Scientist: This antibody Fv is designed against TsaE, a tRNA threonylcarbamoyladenosine biosynthesis protein from Actinomycetota.

Target: MNMLHTTLTAMSLDDTARIARVIAAELRPRDVLLLTGDLGAGKTTFTKALCTALGVTDAVTSPTFTLVHEYVGGRLTVVHSDLYRLERTGELDDLGLDDARRRGAVLVVEWGDLVLDAFDDALVIAFAHAGGDTRSITVSWRGSGWEARFVRLSDRLQAGDGS

Starting design: VH: QVQLVQSGAEVKKPGASVKVSCKASGYTFDYYYINWMRQAPGQGLEWMGWIFPLNGLTKYADKFQGRVTFTLDTSISTAYMELSRLRSDDTAVYYCARSLPSRPYFRYWGQGTLVTVSS VL: DVVMTQSPLSLPVTLGQPASISCRSSQSVLYEDDFIMLHWYLQKPGQSPQLLIYKASNRASGVPDRFSGSGSGTDFTLKISRVEAEDVGVYYCMQGLQTPYTFGQGTKLEIK

Predicted starting complex, target first:
Amino acid sequence: MNMLHTTLTAMSLDDTARIARVIAAELRPRDVLLLTGDLGAGKTTFTKALCTALGVTDAVTSPTFTLVHEYVGGRLTVVHSDLYRLERTGELDDLGLDDARRRGAVLVVEWGDLVLDAFDDALVIAFAHAGGDTRSITVSWRGSGWEARFVRLSDRLQAGDGS
Amino acid sequence: QVQLVQSGAEVKKPGASVKVSCKASGYTFDYYYINWMRQAPGQGLEWMGWIFPLNGLTKYADKFQGRVTFTLDTSISTAYMELSRLRSDDTAVYYCARSLPSRPYFRYWGQGTLVTVSS
Amino acid sequence: DVVMTQSPLSLPVTLGQPASISCRSSQSVLYEDDFIMLHWYLQKPGQSPQLLIYKASNRASGVPDRFSGSGSGTDFTLKISRVEAEDVGVYYCMQGLQTPYTFGQGTKLEIK
Repeated sequence: MNMLHTTLTAMSLDDTARIARVIAAELRPRDVLLLTGDLGAGKTTFTKALCTALGVTDAVTSPTFTLVHEYVGGRLTVVHSDLYRLERTGELDDLGLDDARRRGAVLVVEWGDLVLDAFDDALVIAFAHAGGDTRSITVSWRGSGWEARFVRLSDRLQAGDGS
Repeated sequence: QVQLVQSGAEVKKPGASVKVSCKASGYTFDYYYINWMRQAPGQGLEWMGWIFPLNGLTKYADKFQGRVTFTLDTSISTAYMELSRLRSDDTAVYYCARSLPSRPYFRYWGQGTLVTVSS
Repeated sequence: DVVMTQSPLSLPVTLGQPASISCRSSQSVLYEDDFIMLHWYLQKPGQSPQLLIYKASNRASGVPDRFSGSGSGTDFTLKISRVEAEDVGVYYCMQGLQTPYTFGQGTKLEIK
């Protein structure tokens, strides 16, 4: 379907930060962001910028050593997880993501093989290298919670792309 | 269950092109890379590149840049690999394999497609 | 490009005995001090490769516990504690840290 995504070019870290600010403004409690894409293509940079846009005061680091980080102090609590480390689907429940979400947290999740259906209502953000310092950032959605909101988000992302 | 089913064997002359298909089932096609590898007879495995169905982006190994093209038909969950200006050393079994972006280990492979290039 | 070098290239083994395969990378395959992007595959005769071990030491689903992987930095080992007839084939290591993703030359395991 031609209307399933919006692809943006980020020429710099400032462009990635601008995209994160636009997305942050549309976030609600309990939203899920699924991050995917190339190694080193901007997932951590995006997460830092998103947390900054939400007013988070904690230091944002990659969850590569631990499976789950929680960042507080902003408009929304952010729970950041790298599910690539999971070896069995039962381990997903042990992370406490459902409880965090029920408490109103926004989940920022790096998608792993074993969690194909765990998040059926989410914003999906894919990062790719596009030569030099340029990145390609594709924003799409799954599930009914984003279908109506995505039109407004896409318009705002594209308007920001022009600035 | 995840399956990748490839098109049948091909015999080609030098200078021709070949197009191999890889039909995916059992998962959401959009969210995973389709990688392409090849294996010449009696030789090891060589990665050729990937395509991302979500947005159509591709990455080609430098060795194949300019000769290989990856395409999609998302309506039937199918990826294609086309290799042009074939040479006899392009004779190989060609495989597709699924991976998550950025974490390229290949749990699911197609059955392979033998392409023979001979005069 | 990261060069992957396997040793030995040919490995005849008696049934029930252990086997060990070495893989060396020309540079570190560690991502962010946490993920070792080194994977092992078995290609049985006439078949597609199958994933055995991912991230140096994790067995893929359905792989018997007689298979184990270890190593760090640039030196990695695949071990089979007791070789069975079904283990015959060619073993490949692969690095997945950077493109082009590269495989070792393969180690052909045969029963004596």

How does it sit?

Colleague: All structures and binding outcomes here are computed, with no experiment behind them. H: and L: mark the antibody's heavy and light chains, target residues have no prefix, and numbering is sequential along each chain.

CDR-H3 lies against the loops carrying Gly37, Tyr84 and Asp113, its arginines pairing with Asp82, Glu110 and Asp113. CDR-H1 covers hydrophobic Trp111, Leu116 and Val124, while CDR-H2 rests on strand residues Ala126 and Thr138. The light chain reaches Leu39, Tyr84 and Arg85.

Scientist: With that as the template, what does leucine in place of H:Pro101 do?

Colleague: It is predicted to impair binding severely. This CDR-H3 proline rests against Gly37, whereas the mutant cannot be placed reliably. Leucine may be too bulky or leave the loop too flexible.

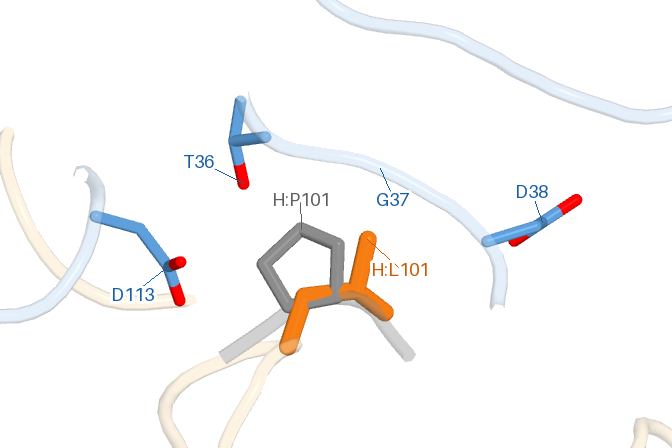
Leucine in place of H:Pro101 near Gly37 and Asp38, with the old side chain gray, the new one orange and target residues blue. These views use one predicted model apiece and draw its polar contacts as dashes; the text follows the consensus of the predictions, so the two can differ.

Scientist: And glutamate in place of H:Tyr33, in CDR-H1?

Colleague: That is expected to hurt. Tyrosine hydrogen-bonds to Asp38, which glutamate would probably repel, though the mutant's position is uncertain.

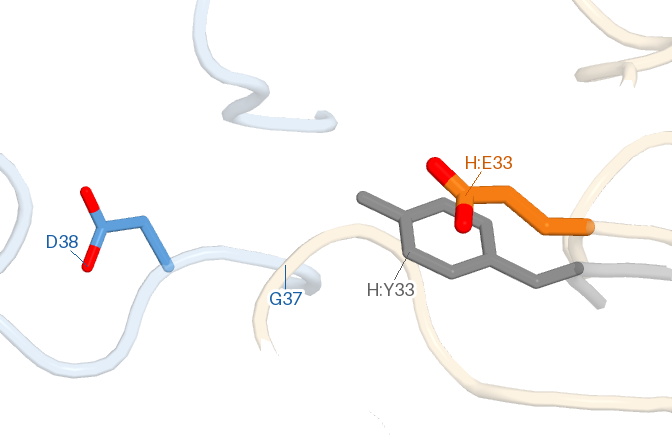
Glutamate in place of H:Tyr33, with Gly37 and Asp38.

Scientist: What about tyrosine in place of H:Asn55, in CDR-H2?

Colleague: The modelled interface deteriorates sharply. Asparagine sits against Thr138 and hydrogen-bonds to it. No dependable arrangement emerges with tyrosine, whose ring may not fit there.

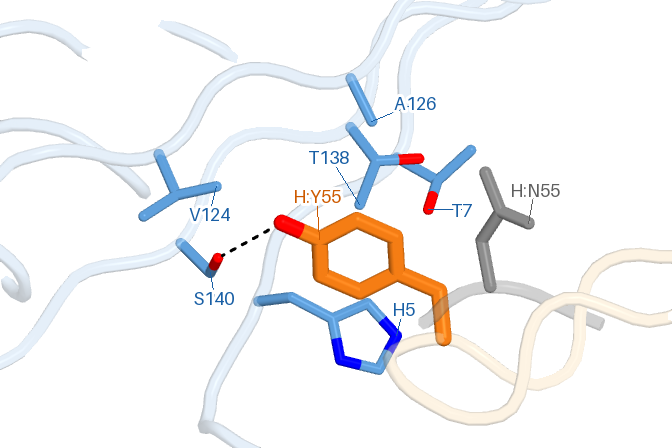
Tyrosine in place of H:Asn55, with Thr7, Ala126 and Thr138.

Scientist: Suppose CDR-H3 takes proline in place of H:Leu100 and aspartate in place of H:Ser102?

Colleague: The pair is predicted to impair binding. Leucine contacts Gly112 and Asp113, and serine hydrogen-bonds to the Gly37 backbone beside Asp38. Proline could distort the loop and aspartate could repel Asp38, but the mutant's placement is unreliable and neither mutation is isolated.

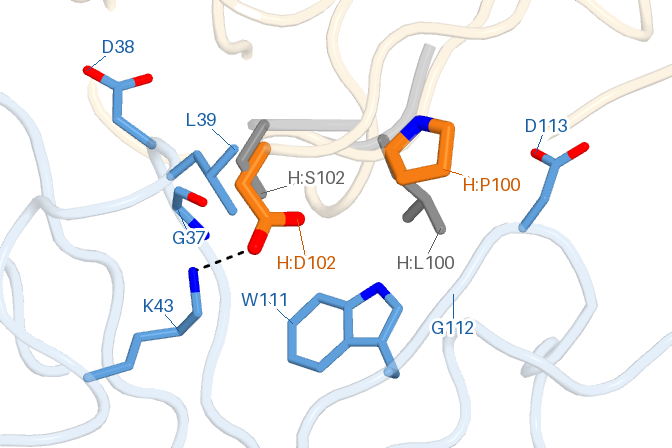
Proline and aspartate in place of H:Leu100 and H:Ser102, with Gly37, Asp38 and Asp113.

Scientist: And aspartate in place of H:Ser102 with valine in place of H:Arg103?

Colleague: They are expected to hurt badly, leaving no trustworthy model of the complex. Arginine lies against Tyr84 and forms salt bridges to Asp82 and Glu110. Removing a positive charge while adding a negative one probably suits this acidic surface poorly.

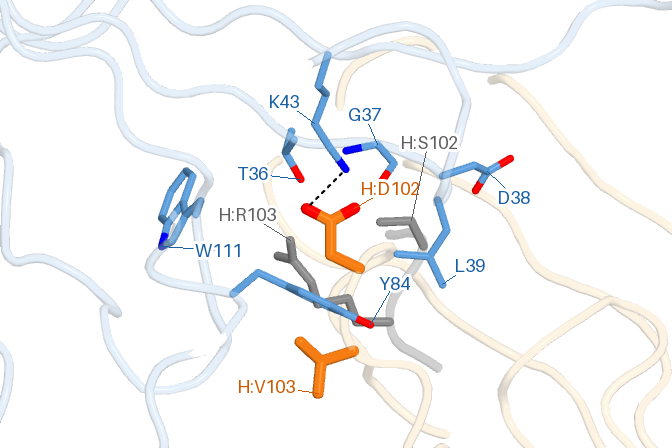
Aspartate and valine in place of H:Ser102 and H:Arg103, with Asp38, Lys43 and Tyr84.

Scientist: What does phenylalanine in place of H:Asp30 do?

Colleague: The modelled interface improves greatly, and this mutant becomes the template. The CDR-H1 aspartate has no steady partner, while the ring meets Asn2 and Met3, plausibly burying more surface. Elsewhere, H:Tyr31 gains Leu116 and L:Tyr54 gains Glu87, although the salt bridges from H:Arg103 to Glu110 and H:Arg107 to Asp113 disappear.

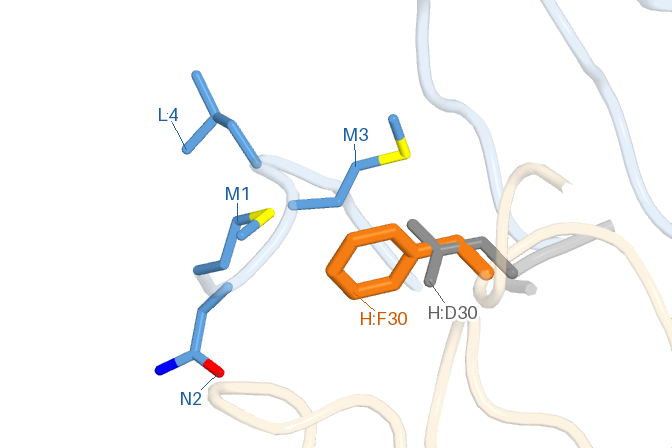
Phenylalanine in place of H:Asp30, with Met1, Asn2 and Met3.

Scientist: How about methionine in place of L:Phe35, in CDR-L1?

Colleague: It is predicted to improve binding and is kept. Phenylalanine touches Tyr84 in the template. Methionine retains that contact and reaches Trp111 too, perhaps through its flexibility, though L:Met37 leaves Leu39.

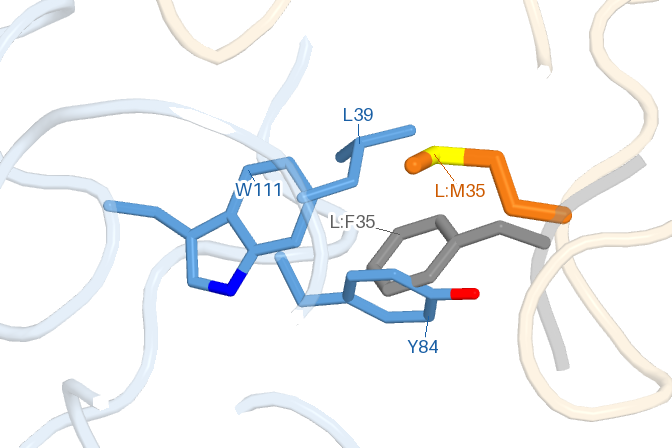
Methionine in place of L:Phe35, with Leu39, Tyr84 and Trp111.

Scientist: And proline in place of H:Asn55?

Colleague: That is expected to hurt considerably. Proline only grazes Thr7, Ser136 and Thr138, and the hydrogen bond to Thr138 is gone. Together with the tyrosine mutant, this suggests a preference for a compact polar side chain.

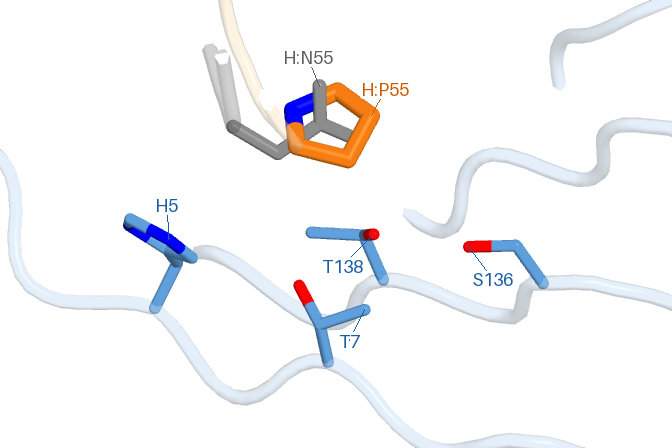
Proline in place of H:Asn55, with Thr7, Ser136 and Thr138.

Scientist: What about asparagine in place of framework residue L:Tyr54?

Colleague: The modelled interface deteriorates. Tyrosine leans on Glu87, which asparagine scarcely reaches, presumably being too short. L:Met35 also loses Trp111.

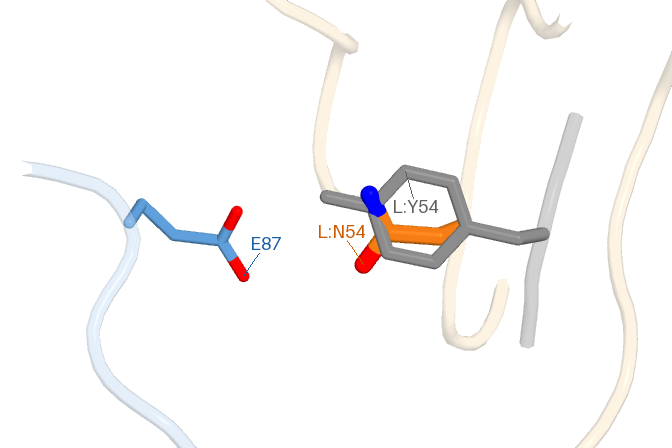
Asparagine in place of L:Tyr54, with Glu87.

Scientist: Take leucine in place of H:Phe30 and isoleucine in place of H:Tyr31.

Colleague: Together they are predicted to impair binding greatly. Leucine keeps Met3 but loses Asn2; isoleucine keeps Leu116 but loses Val124. Hydrophobicity alone seems a poor substitute for broad rings, though each mutation's share is unknown.

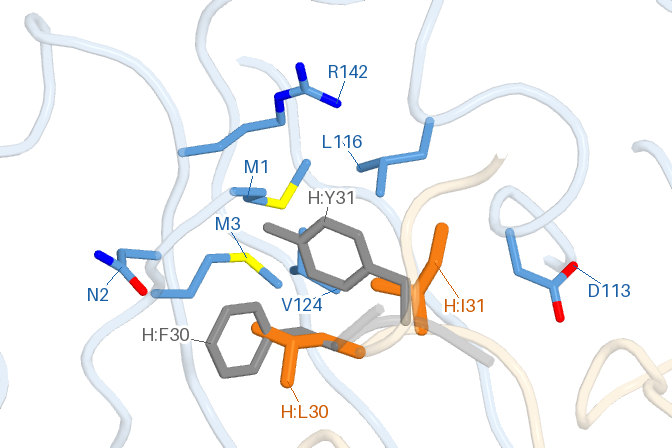
Leucine and isoleucine in place of H:Phe30 and H:Tyr31, with Met3, Leu116 and Val124.

Scientist: And isoleucine in place of L:Tyr31, in CDR-L1?

Colleague: The modelled interface deteriorates markedly. Tyrosine contacts Leu39 and Trp111 and hydrogen-bonds to the Gly40 backbone. Isoleucine retains only Leu39, so both ring and hydroxyl may matter.

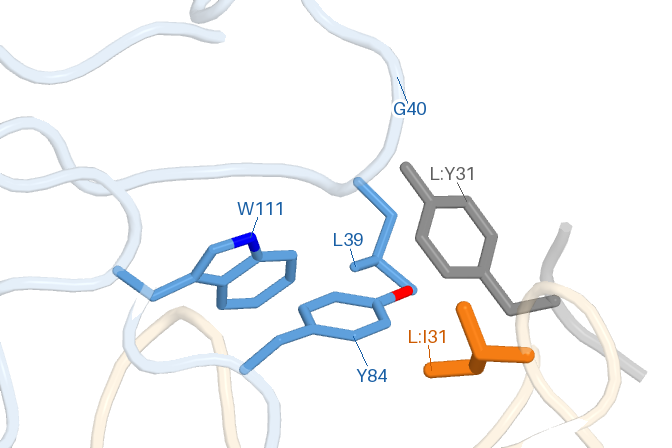
Isoleucine in place of L:Tyr31, with Leu39, Gly40 and Trp111.

Scientist: What happens with asparagine in place of H:Leu100 and leucine in place of H:Tyr105?

Colleague: They are expected to help, and both enter the template. Asparagine trades leucine's packing against Asp113 and Leu114 for a hydrogen bond to the Trp111 backbone. H:Leu105 settles against Tyr84, whereas tyrosine merely brushes Glu87.

The antibody also shifts: H:Thr28 hydrogen-bonds to Asp117 and H:Tyr31 gains Trp111 and Arg142, while H:Ser102 lets go of Trp111 and Asp113. This mutant alone cannot apportion the credit.

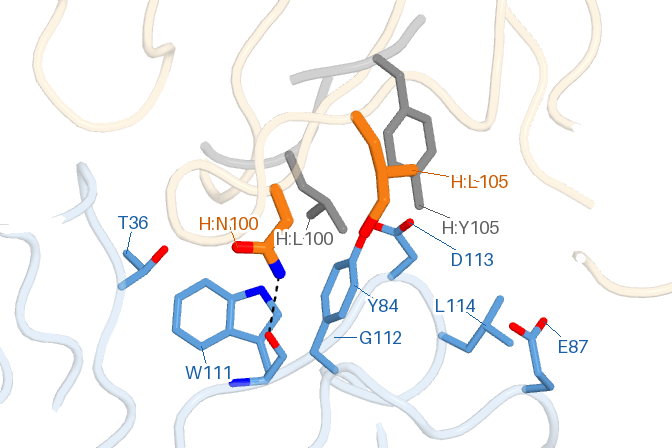
Asparagine and leucine in place of H:Leu100 and H:Tyr105, with Tyr84, Glu87 and Trp111.

Scientist: How does tryptophan in place of H:Pro104 fare?

Colleague: It is predicted to impair binding severely. This CDR-H3 proline nestles against Leu39, and the mutant has no convincing placement. The large indole may crowd the site or reshape the loop.

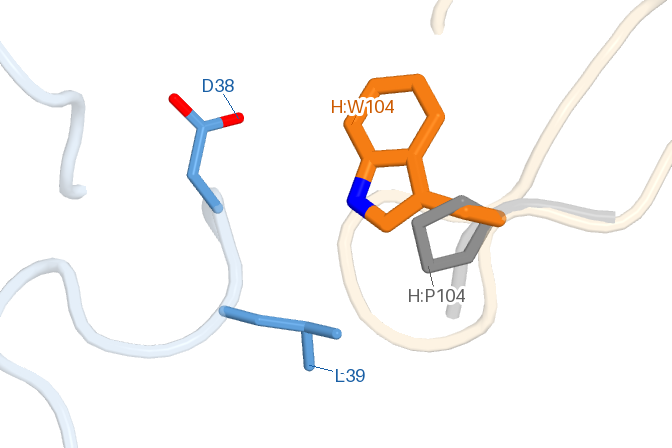
Tryptophan in place of H:Pro104, overlaid on the template's pose beside Asp38 and Leu39.

Scientist: What about restoring leucine in place of H:Asn100?

Colleague: The modelled interface deteriorates greatly. Leucine touches Tyr84, Gly112 and Asp113 but lacks the hydrogen bond to Trp111. H:Tyr32 and H:Arg98 also lose their bonds to the target's backbone, and H:Arg103 its salt bridge to Asp82. With H:Leu105 present, asparagine therefore matters, perhaps by organizing this polar network.

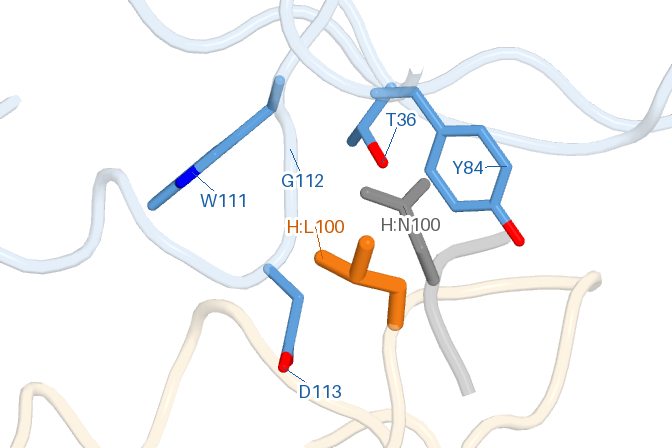
Leucine in place of H:Asn100, with Tyr84, Trp111, Gly112 and Asp113.

Scientist: And asparagine in place of H:Leu54, in CDR-H2, with tyrosine in place of H:Pro104?

Colleague: That pair is expected to hurt substantially. Leucine rests on Thr138 and proline on Leu39, but the mutant's contacts cannot be assigned. Losing the proline may be enough, as the tryptophan mutant suggests, so asparagine's effect remains open.

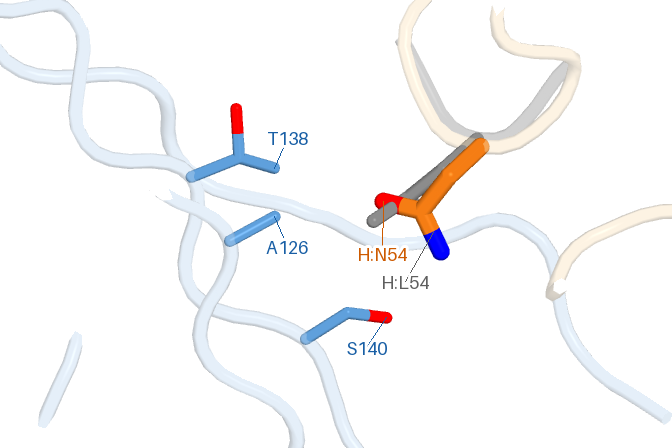
Asparagine in place of H:Leu54, overlaid on the template's pose beside Ala126, Thr138 and Ser140.

Scientist: What does threonine in place of H:Tyr31 do?

Colleague: It is predicted to impair binding sharply. Tyrosine spans Trp111, Leu116, Val124 and Arg142, whereas threonine just skims Thr36 and Leu116, apparently too small to cover the patch. H:Arg98 also loses its hold on Asp113.

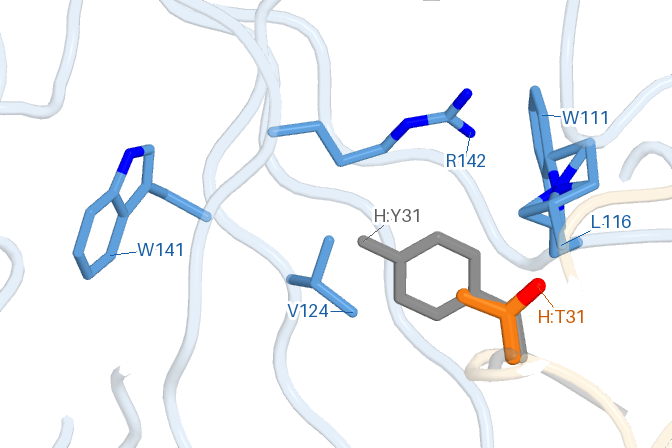
Threonine in place of H:Tyr31, with Trp111, Leu116, Val124 and Arg142.

Scientist: Which design comes out best overall?

Colleague: The one carrying H:Phe30, H:Asn100, H:Leu105 and L:Met35. Its modelled interface improves greatly on the start and is predicted with confidence.

Final design: VH: QVQLVQSGAEVKKPGASVKVSCKASGYTFFYYYINWMRQAPGQGLEWMGWIFPLNGLTKYADKFQGRVTFTLDTSISTAYMELSRLRSDDTAVYYCARSNPSRPLFRYWGQGTLVTVSS VL: DVVMTQSPLSLPVTLGQPASISCRSSQSVLYEDDMIMLHWYLQKPGQSPQLLIYKASNRASGVPDRFSGSGSGTDFTLKISRVEAEDVGVYYCMQGLQTPYTFGQGTKLEIK

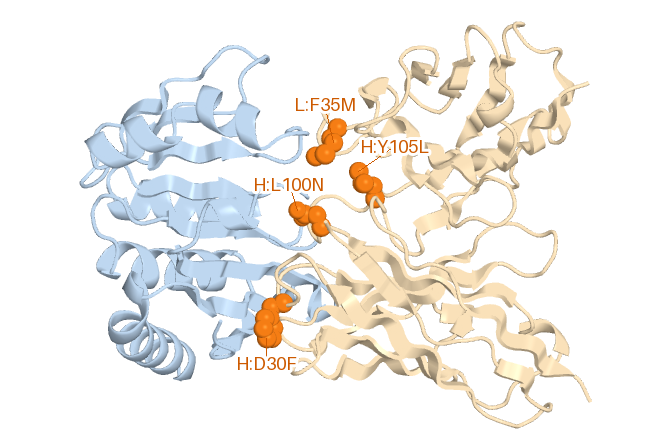
The final complex, target pale blue and binder pale orange, with side chains that differ from the start as orange spheres.

Scientist: So what does this target want from a binder?

Colleague: The predictions favor broad aromatic side chains: H:Phe30 against the N-terminal methionines, H:Tyr31 across the Trp111 patch, L:Tyr31 at Leu39 and Gly40, and L:Tyr54 beside Tyr84 and Glu87. They also favor hydrogen bonds from compact H:Asn55 to Thr138, H:Asn100 to the Trp111 backbone and H:Tyr33 to Asp38.

In CDR-H3, they favor keeping H:Pro101 and H:Pro104 against Gly37 and Leu39, with arginines facing Asp82, Glu87 and Asp113. The case is less clear for H:Leu105, never introduced alone, and L:Met35, which has no steady contact in the final model.

They argue against adding negative charge near Asp38, swapping those prolines for bulky residues and shrinking the aromatics that carry the interface.